# Exploring nanobody mutations against a DUF6881 protein

The target was the DUF6881 domain-containing protein from Melghirimyces algeriensis.

Target sequence: MRYILCHWIQEDLDEPVKIYSEVDEEGHELRKVEVYRDGTADYATQEVAVGQAGLALILFPSIEEINMDSETVAEEISPAEFKNIWKKYVG

Starting nanobody, numbered sequentially along the chain: QVQLVESGGGLVQAGGSLRLSCAVSGRTVSDYSMGWFRQAPGKEREFVAGINARRGSTYVADSAKGRFTISRDNAKNSVYLQMDSLKPEDTALYYCAAVGNIDTMFLKIQSLYEYWGQGTQVTVSS

All structures and binding outcomes here were computational predictions, and none was measured.

## 1. p.Arg55Ser, p.Ser111Ala, p.Leu112Phe

This design was predicted to bind less well than its parent, the starting nanobody. In CDR2, Arg55 had formed salt bridges with target Glu15 and Glu34 and hydrogen bonds to Tyr36 and the Gln52 backbone. Short, neutral serine merely rested against Gln52. In CDR3, Ala111 lost the hydrogen bond to target Glu65, and Phe112 traded target Ile58 for Glu65. The lost polar bonds plausibly contributed.

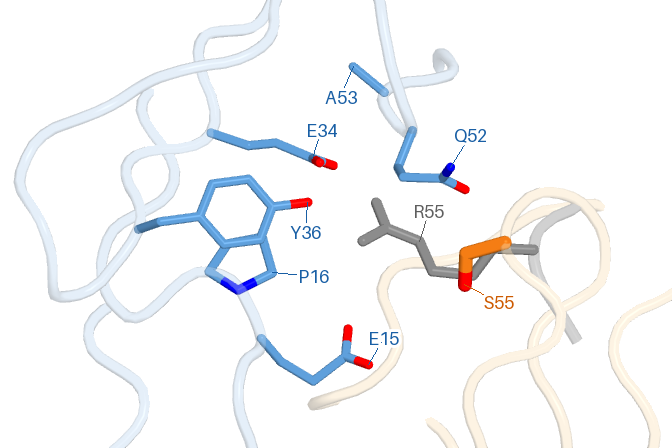
Mutation p.Arg55Ser near target Glu15, Glu34, Tyr36 and Gln52, with the old side chain gray, the new one orange and target residues blue. These views use one predicted model apiece and draw its polar contacts as dashes; the description keeps to bonds found in a majority of the models.

## 2. p.Asn101Asp, p.Met105Pro, p.Leu112Ala

These CDR3 mutations were predicted to impair binding. Asp101, lacking asparagine's amide donor, lost the hydrogen bond to the target's Leu55 backbone. Pro105 no longer reached target Cys6 or Thr72, and Ala112 only grazed target Ile58, where leucine had covered Ile58 and Pro61.

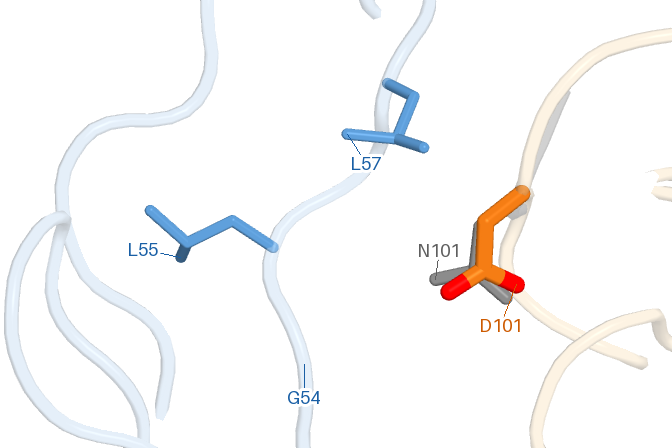
Mutation p.Asn101Asp beside target Gly54, Leu55 and Leu57.

## 3. p.Ser57Phe, p.Val99Thr, p.Ser111Asp

The model rated this design much less likely to bind. Phe57 in CDR2 lay against target Glu15 but could not hydrogen-bond to it as serine had. In CDR3, Thr99 largely withdrew from target Ile58, while Asp111 replaced a hydrogen bond to target Glu65 with a probably repulsive negative charge.

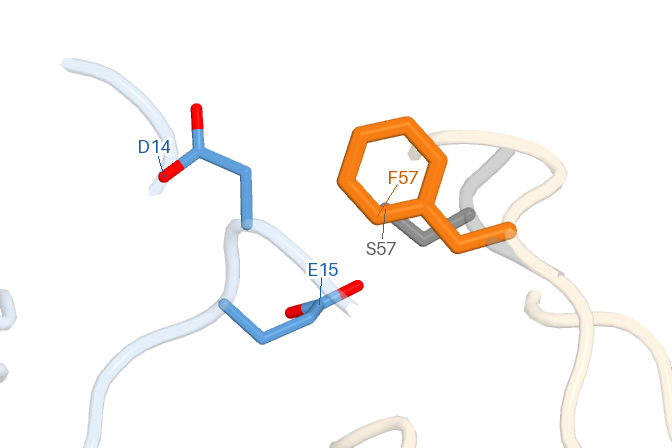
Mutation p.Ser57Phe beside target Asp14 and Glu15.

## 4. p.Met105Pro

On its own, this mutation was predicted to diminish binding. Methionine had reached into a largely hydrophobic pocket formed by target Cys6, Trp8, Ile19 and Thr72, whereas proline touched only Trp8 and Ile19. Its short, rigid ring may have fitted poorly and constrained CDR3.

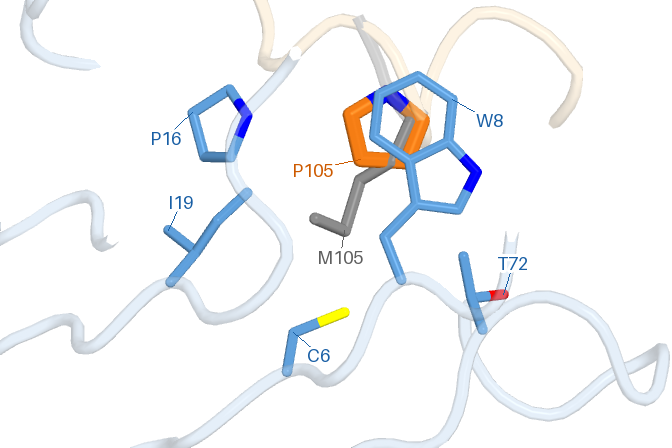
Mutation p.Met105Pro among target Cys6, Trp8, Ile19 and Thr72.

## 5. p.Met105His

Histidine at the same position was far inferior by the score. It retained target Trp8, Ile19 and Thr72 but lost Cys6, as did the neighboring binder residue Phe106. A polar ring probably suited this pocket less than flexible, nonpolar methionine.

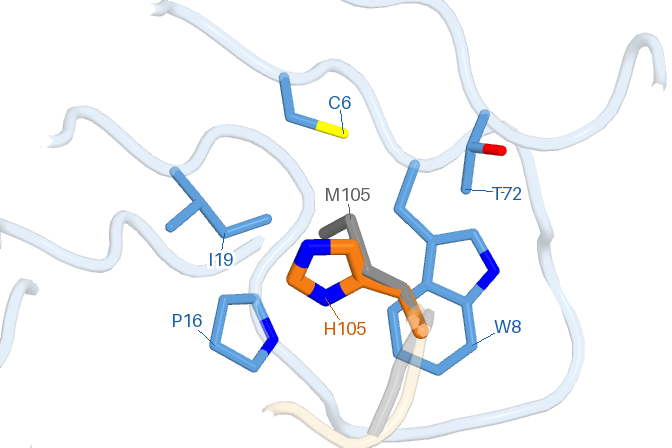
Mutation p.Met105His among target Cys6, Trp8, Ile19 and Thr72.

## 6. p.Lys108Tyr, p.Ser111Lys, p.Leu112Thr

Predicted binding fell sharply with these CDR3 mutations. Tyr108 hydrogen-bonded to target Thr72 and the Ile66 backbone but gave up lysine's salt bridge with Asp69. Lys111 lay against target Glu65 without forming a salt bridge or keeping serine's hydrogen bond, and Thr112 lost target Pro61. Weaker pairing with the target's acids may have mattered.

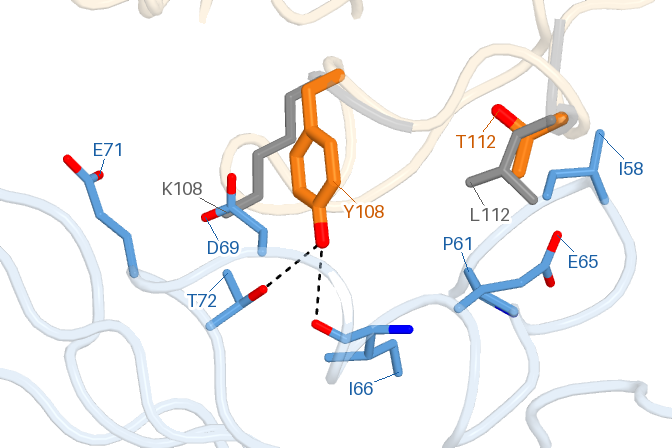
Mutations p.Lys108Tyr and p.Leu112Thr near target Ile58, Pro61, Asp69 and Thr72.

## 7. p.Phe106Ser

This CDR3 mutation was predicted to impair binding severely. Phenylalanine had nestled among target Cys6, Phe60, Pro61 and Ile66, while serine only brushed Pro61. Contacts elsewhere also disappeared, suggesting that the large hydrophobic ring anchored the loop.

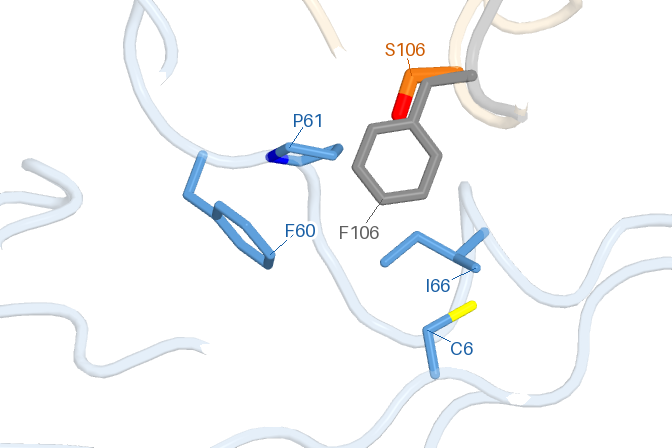
Mutation p.Phe106Ser among target Cys6, Phe60, Pro61 and Ile66.

## 8. p.Ser57Thr, p.Thr58Ser, p.Val99Ala

Together, these mutations were predicted to boost binding, and the design became the parent. In CDR2, Thr57 kept the hydrogen bond to target Glu15 and, with its extra methyl group, also packed against it. Ser58 stayed marginal to target Leu13, and Ala99 in CDR3 largely let go of target Ile58. Elsewhere, binder Tyr59 gained target Leu13, and binder Lys108 exchanged its Thr72 contacts for a salt bridge with target Glu71. No mutation could be credited individually.

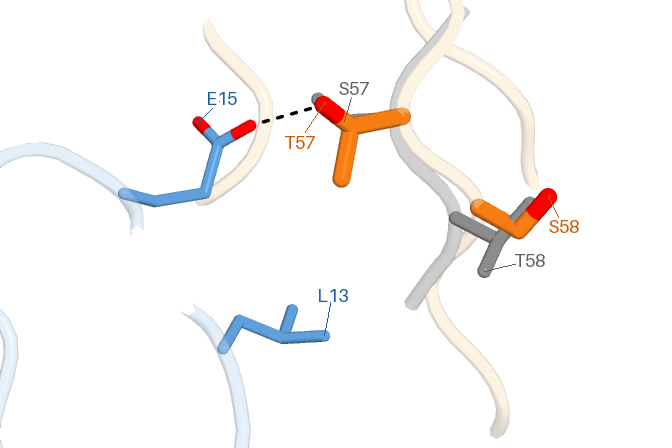
Mutations p.Ser57Thr and p.Thr58Ser beside target Leu13 and Glu15.

## 9. p.Asn101Tyr

Predicted binding was essentially unchanged, so the parent stayed. Tyr101 lost asparagine's hydrogen bonds to the backbone of target Gly54 and Leu55, but packed against Gly54 and Leu57 and kept the main-chain bond to Leu57. Ring packing perhaps compensated for the lost bonds.

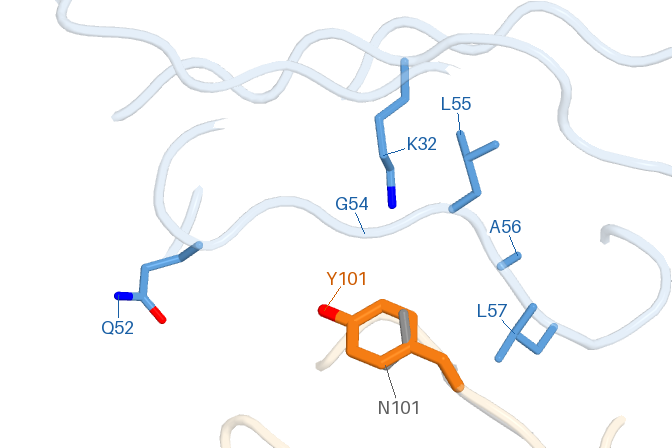
Mutation p.Asn101Tyr near target Gly54, Leu55 and Leu57.

## 10. p.Thr57Lys, p.Asp103Glu, p.Met105Ile

By the score, this design was greatly inferior to the parent. Lys57 lost the hydrogen bond to target Glu15 and hardly touched it, despite their opposite charges. In CDR3, Glu103 kept the salt bridge with target Lys32 but lost Ile19, while Ile105 added target Thr72. Binder Arg55 also lost target Glu34 and Tyr36, so a disturbed polar network was a possible cause.

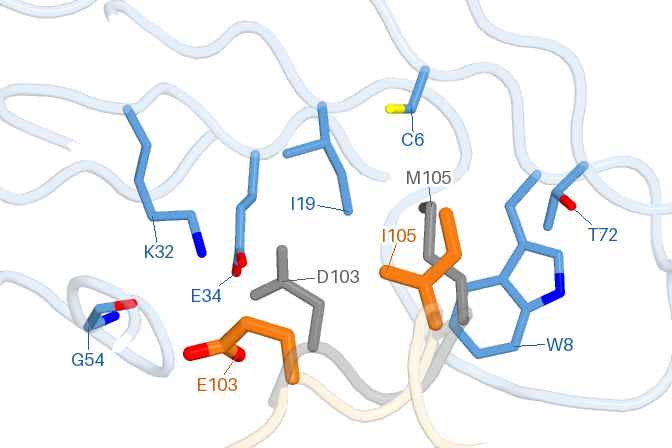
Mutations p.Asp103Glu and p.Met105Ile near target Trp8, Ile19, Lys32 and Glu34.

## 11. p.Ser58His, p.Thr104Arg, p.Leu112Lys

These mutations were predicted to diminish binding greatly. His58 made no lasting contact. In CDR3, Arg104 replaced threonine's hydrogen bond to target Glu15 with a salt bridge and bonded to Tyr36, while binder Arg55 lost target Glu34. The arginines may have competed for the same acidic patch. Lys112 bonded to the target's Leu59 backbone but placed a charge beside nonpolar Ile58 and Pro61.

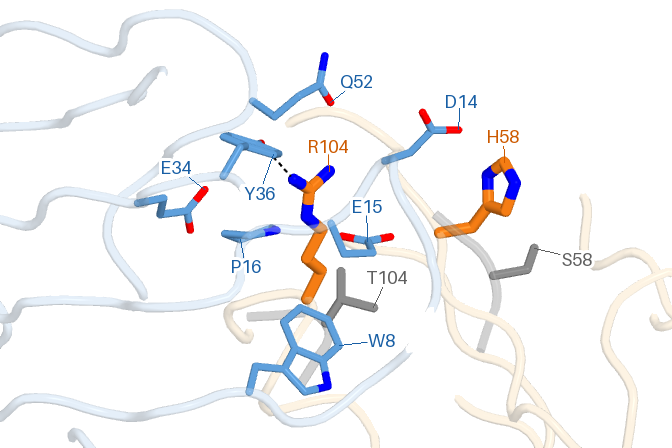
Mutations p.Thr104Arg and p.Ser58His near target Trp8, Glu15, Glu34 and Tyr36.

## 12. p.Leu112Met

By the model, this design was less likely to bind. Methionine covered target Ile58 and Pro61 just as leucine had. However, binder Asn101 lost its main-chain bond to target Leu57, and binder Ile102 lost target Ile58, hinting that CDR3 sat differently.

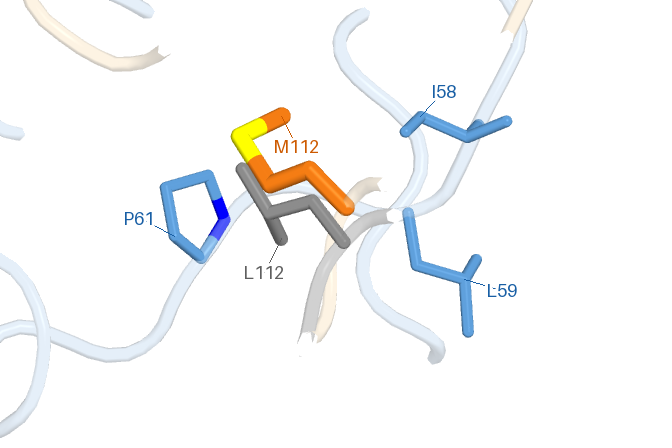
Mutation p.Leu112Met beside target Ile58, Leu59 and Pro61.

## 13. p.Tyr59Leu, p.Met105Phe, p.Phe106Tyr

A large loss of binding was predicted for this combination. Leu59 in CDR2 kept target Trp8 but lost Leu13 and tyrosine's hydrogen bond to Glu71. Phe105 added target Cys6 and Thr72, while Tyr106 lost Cys6. The added bulk and hydroxyl may have fitted the hydrophobic site poorly, though their effects were not separated.

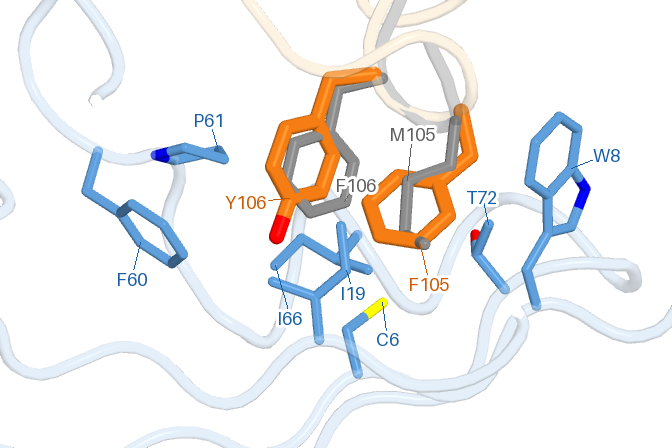
Mutations p.Met105Phe and p.Phe106Tyr among target Cys6, Trp8, Ile19, Phe60 and Ile66.

## 14. p.Leu112Ile

This mutation was predicted to improve binding and was carried into the new parent. Isoleucine kept target Ile58 but lost Pro61, and binder Asn101 lost its bond to target Gly54. The contacts did not explain the gain, although a stiffer, beta-branched side chain might have suited the loop.

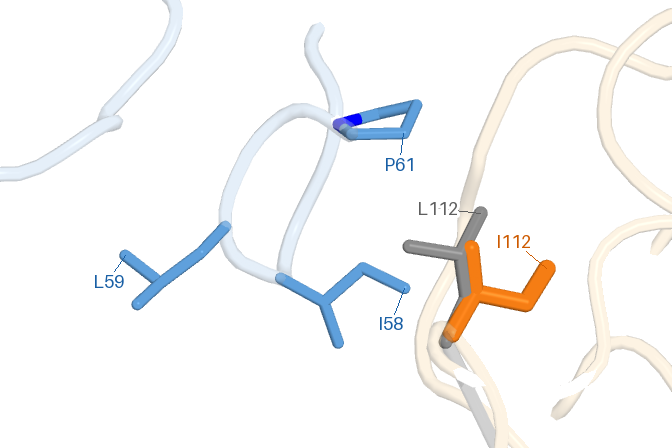
Mutation p.Leu112Ile beside target Ile58, Leu59 and Pro61.

## 15. p.Arg55Tyr, p.Asp103Met, p.Met105Leu

This design was far less likely to bind, by the model. Tyr55 retained target Gln52 but lost arginine's bonds to Glu15, Glu34 and Tyr36. Met103 added packing and removed a negative charge near target Glu29 and Glu34, but gave up the Lys32 salt bridge. Leu105 lost target Cys6. The extra packing apparently could not offset these losses.

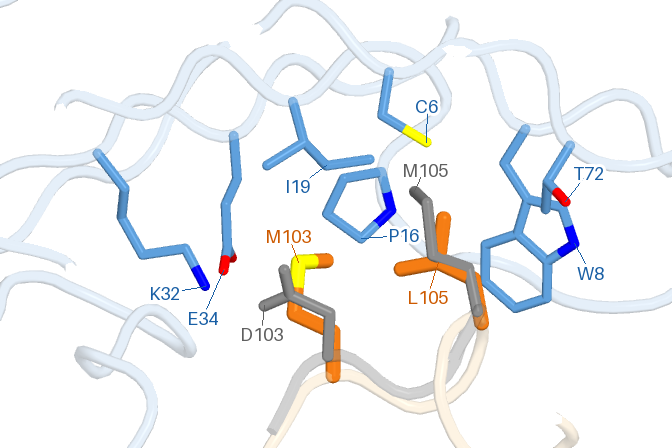
Mutations p.Asp103Met and p.Met105Leu near target Cys6, Ile19, Lys32 and Glu34.

## 16. p.Thr104Tyr, p.Ile109Trp, p.Ser111Tyr

These CDR3 mutations were predicted to impair binding drastically. In the parent, Thr104 had contacted target Trp8 and Glu15, Ile109 had rested on target Pro61, Glu65 and Ile66, and Ser111 had bonded to Glu65. The model could not place the mutant reliably, so crowding by the aromatic rings remained a guess.

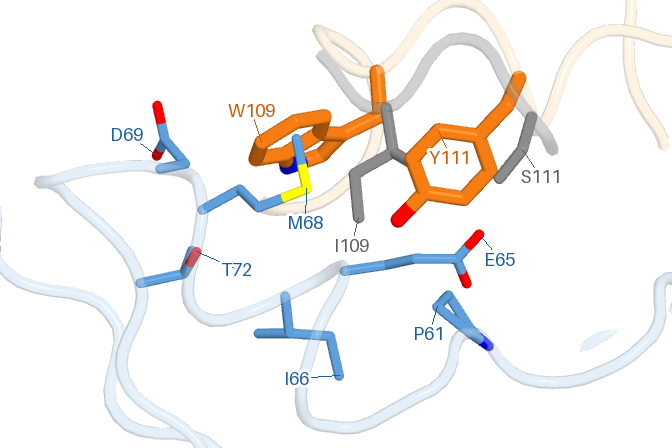
Mutations p.Ile109Trp and p.Ser111Tyr near target Pro61, Glu65 and Ile66.

## 17. p.Arg54Tyr

This CDR2 mutation left predicted binding about level and was not kept. Arginine had bonded to the backbone of target Ala53 and lain against Ala53 and Gly54, whereas tyrosine only skimmed target Leu57. Those arginine contacts therefore seemed dispensable.

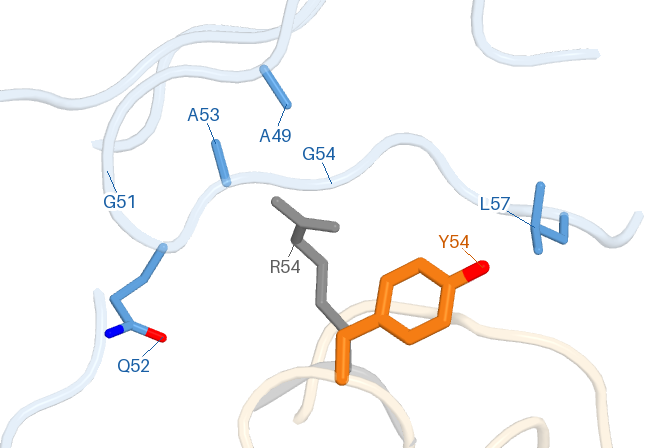
Mutation p.Arg54Tyr near target Ala53, Gly54 and Leu57.

## The final nanobody and the target's preferences

Design 14 was the best overall, carrying p.Ser57Thr, p.Thr58Ser, p.Val99Ala and p.Leu112Ile. Its interface was confidently modelled, and it was predicted to bind far better than the starting nanobody.

Final sequence: QVQLVESGGGLVQAGGSLRLSCAVSGRTVSDYSMGWFRQAPGKEREFVAGINARRGTSYVADSAKGRFTISRDNAKNSVYLQMDSLKPEDTALYYCAAAGNIDTMFLKIQSIYEYWGQGTQVTVSS

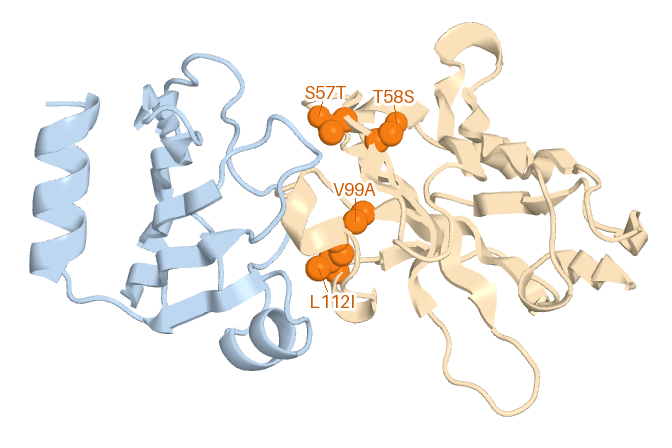
The final complex, with the target pale blue, the binder pale orange and side chains differing from the start as orange spheres.

The predictions favored a hydrophobic CDR3 core: flexible methionine at 105 against target Trp8 and Ile19, and phenylalanine at 106 against target Phe60, Pro61 and Ile66. At 112, beside target Ile58, isoleucine surpassed leucine, which surpassed methionine.

Around that core, the favored designs kept Arg55 for target Glu15 and Glu34, Asp103 for target Lys32, and Lys108 for target Asp69 and Glu71. They also used small hydroxyl side chains at 57 and 104 for target Glu15 and at 111 for target Glu65, with Tyr59 bonding to target Glu71. These preferences came from combined mutations and were less certain. Binder positions 54 and 101 tolerated tyrosine.

The predictions argued against proline or histidine at 105 and serine at 106. More tentatively, they disfavored removing salt bridges, placing an acid beside target Glu65, and replacing small hydrogen-bonding residues with bulky ones.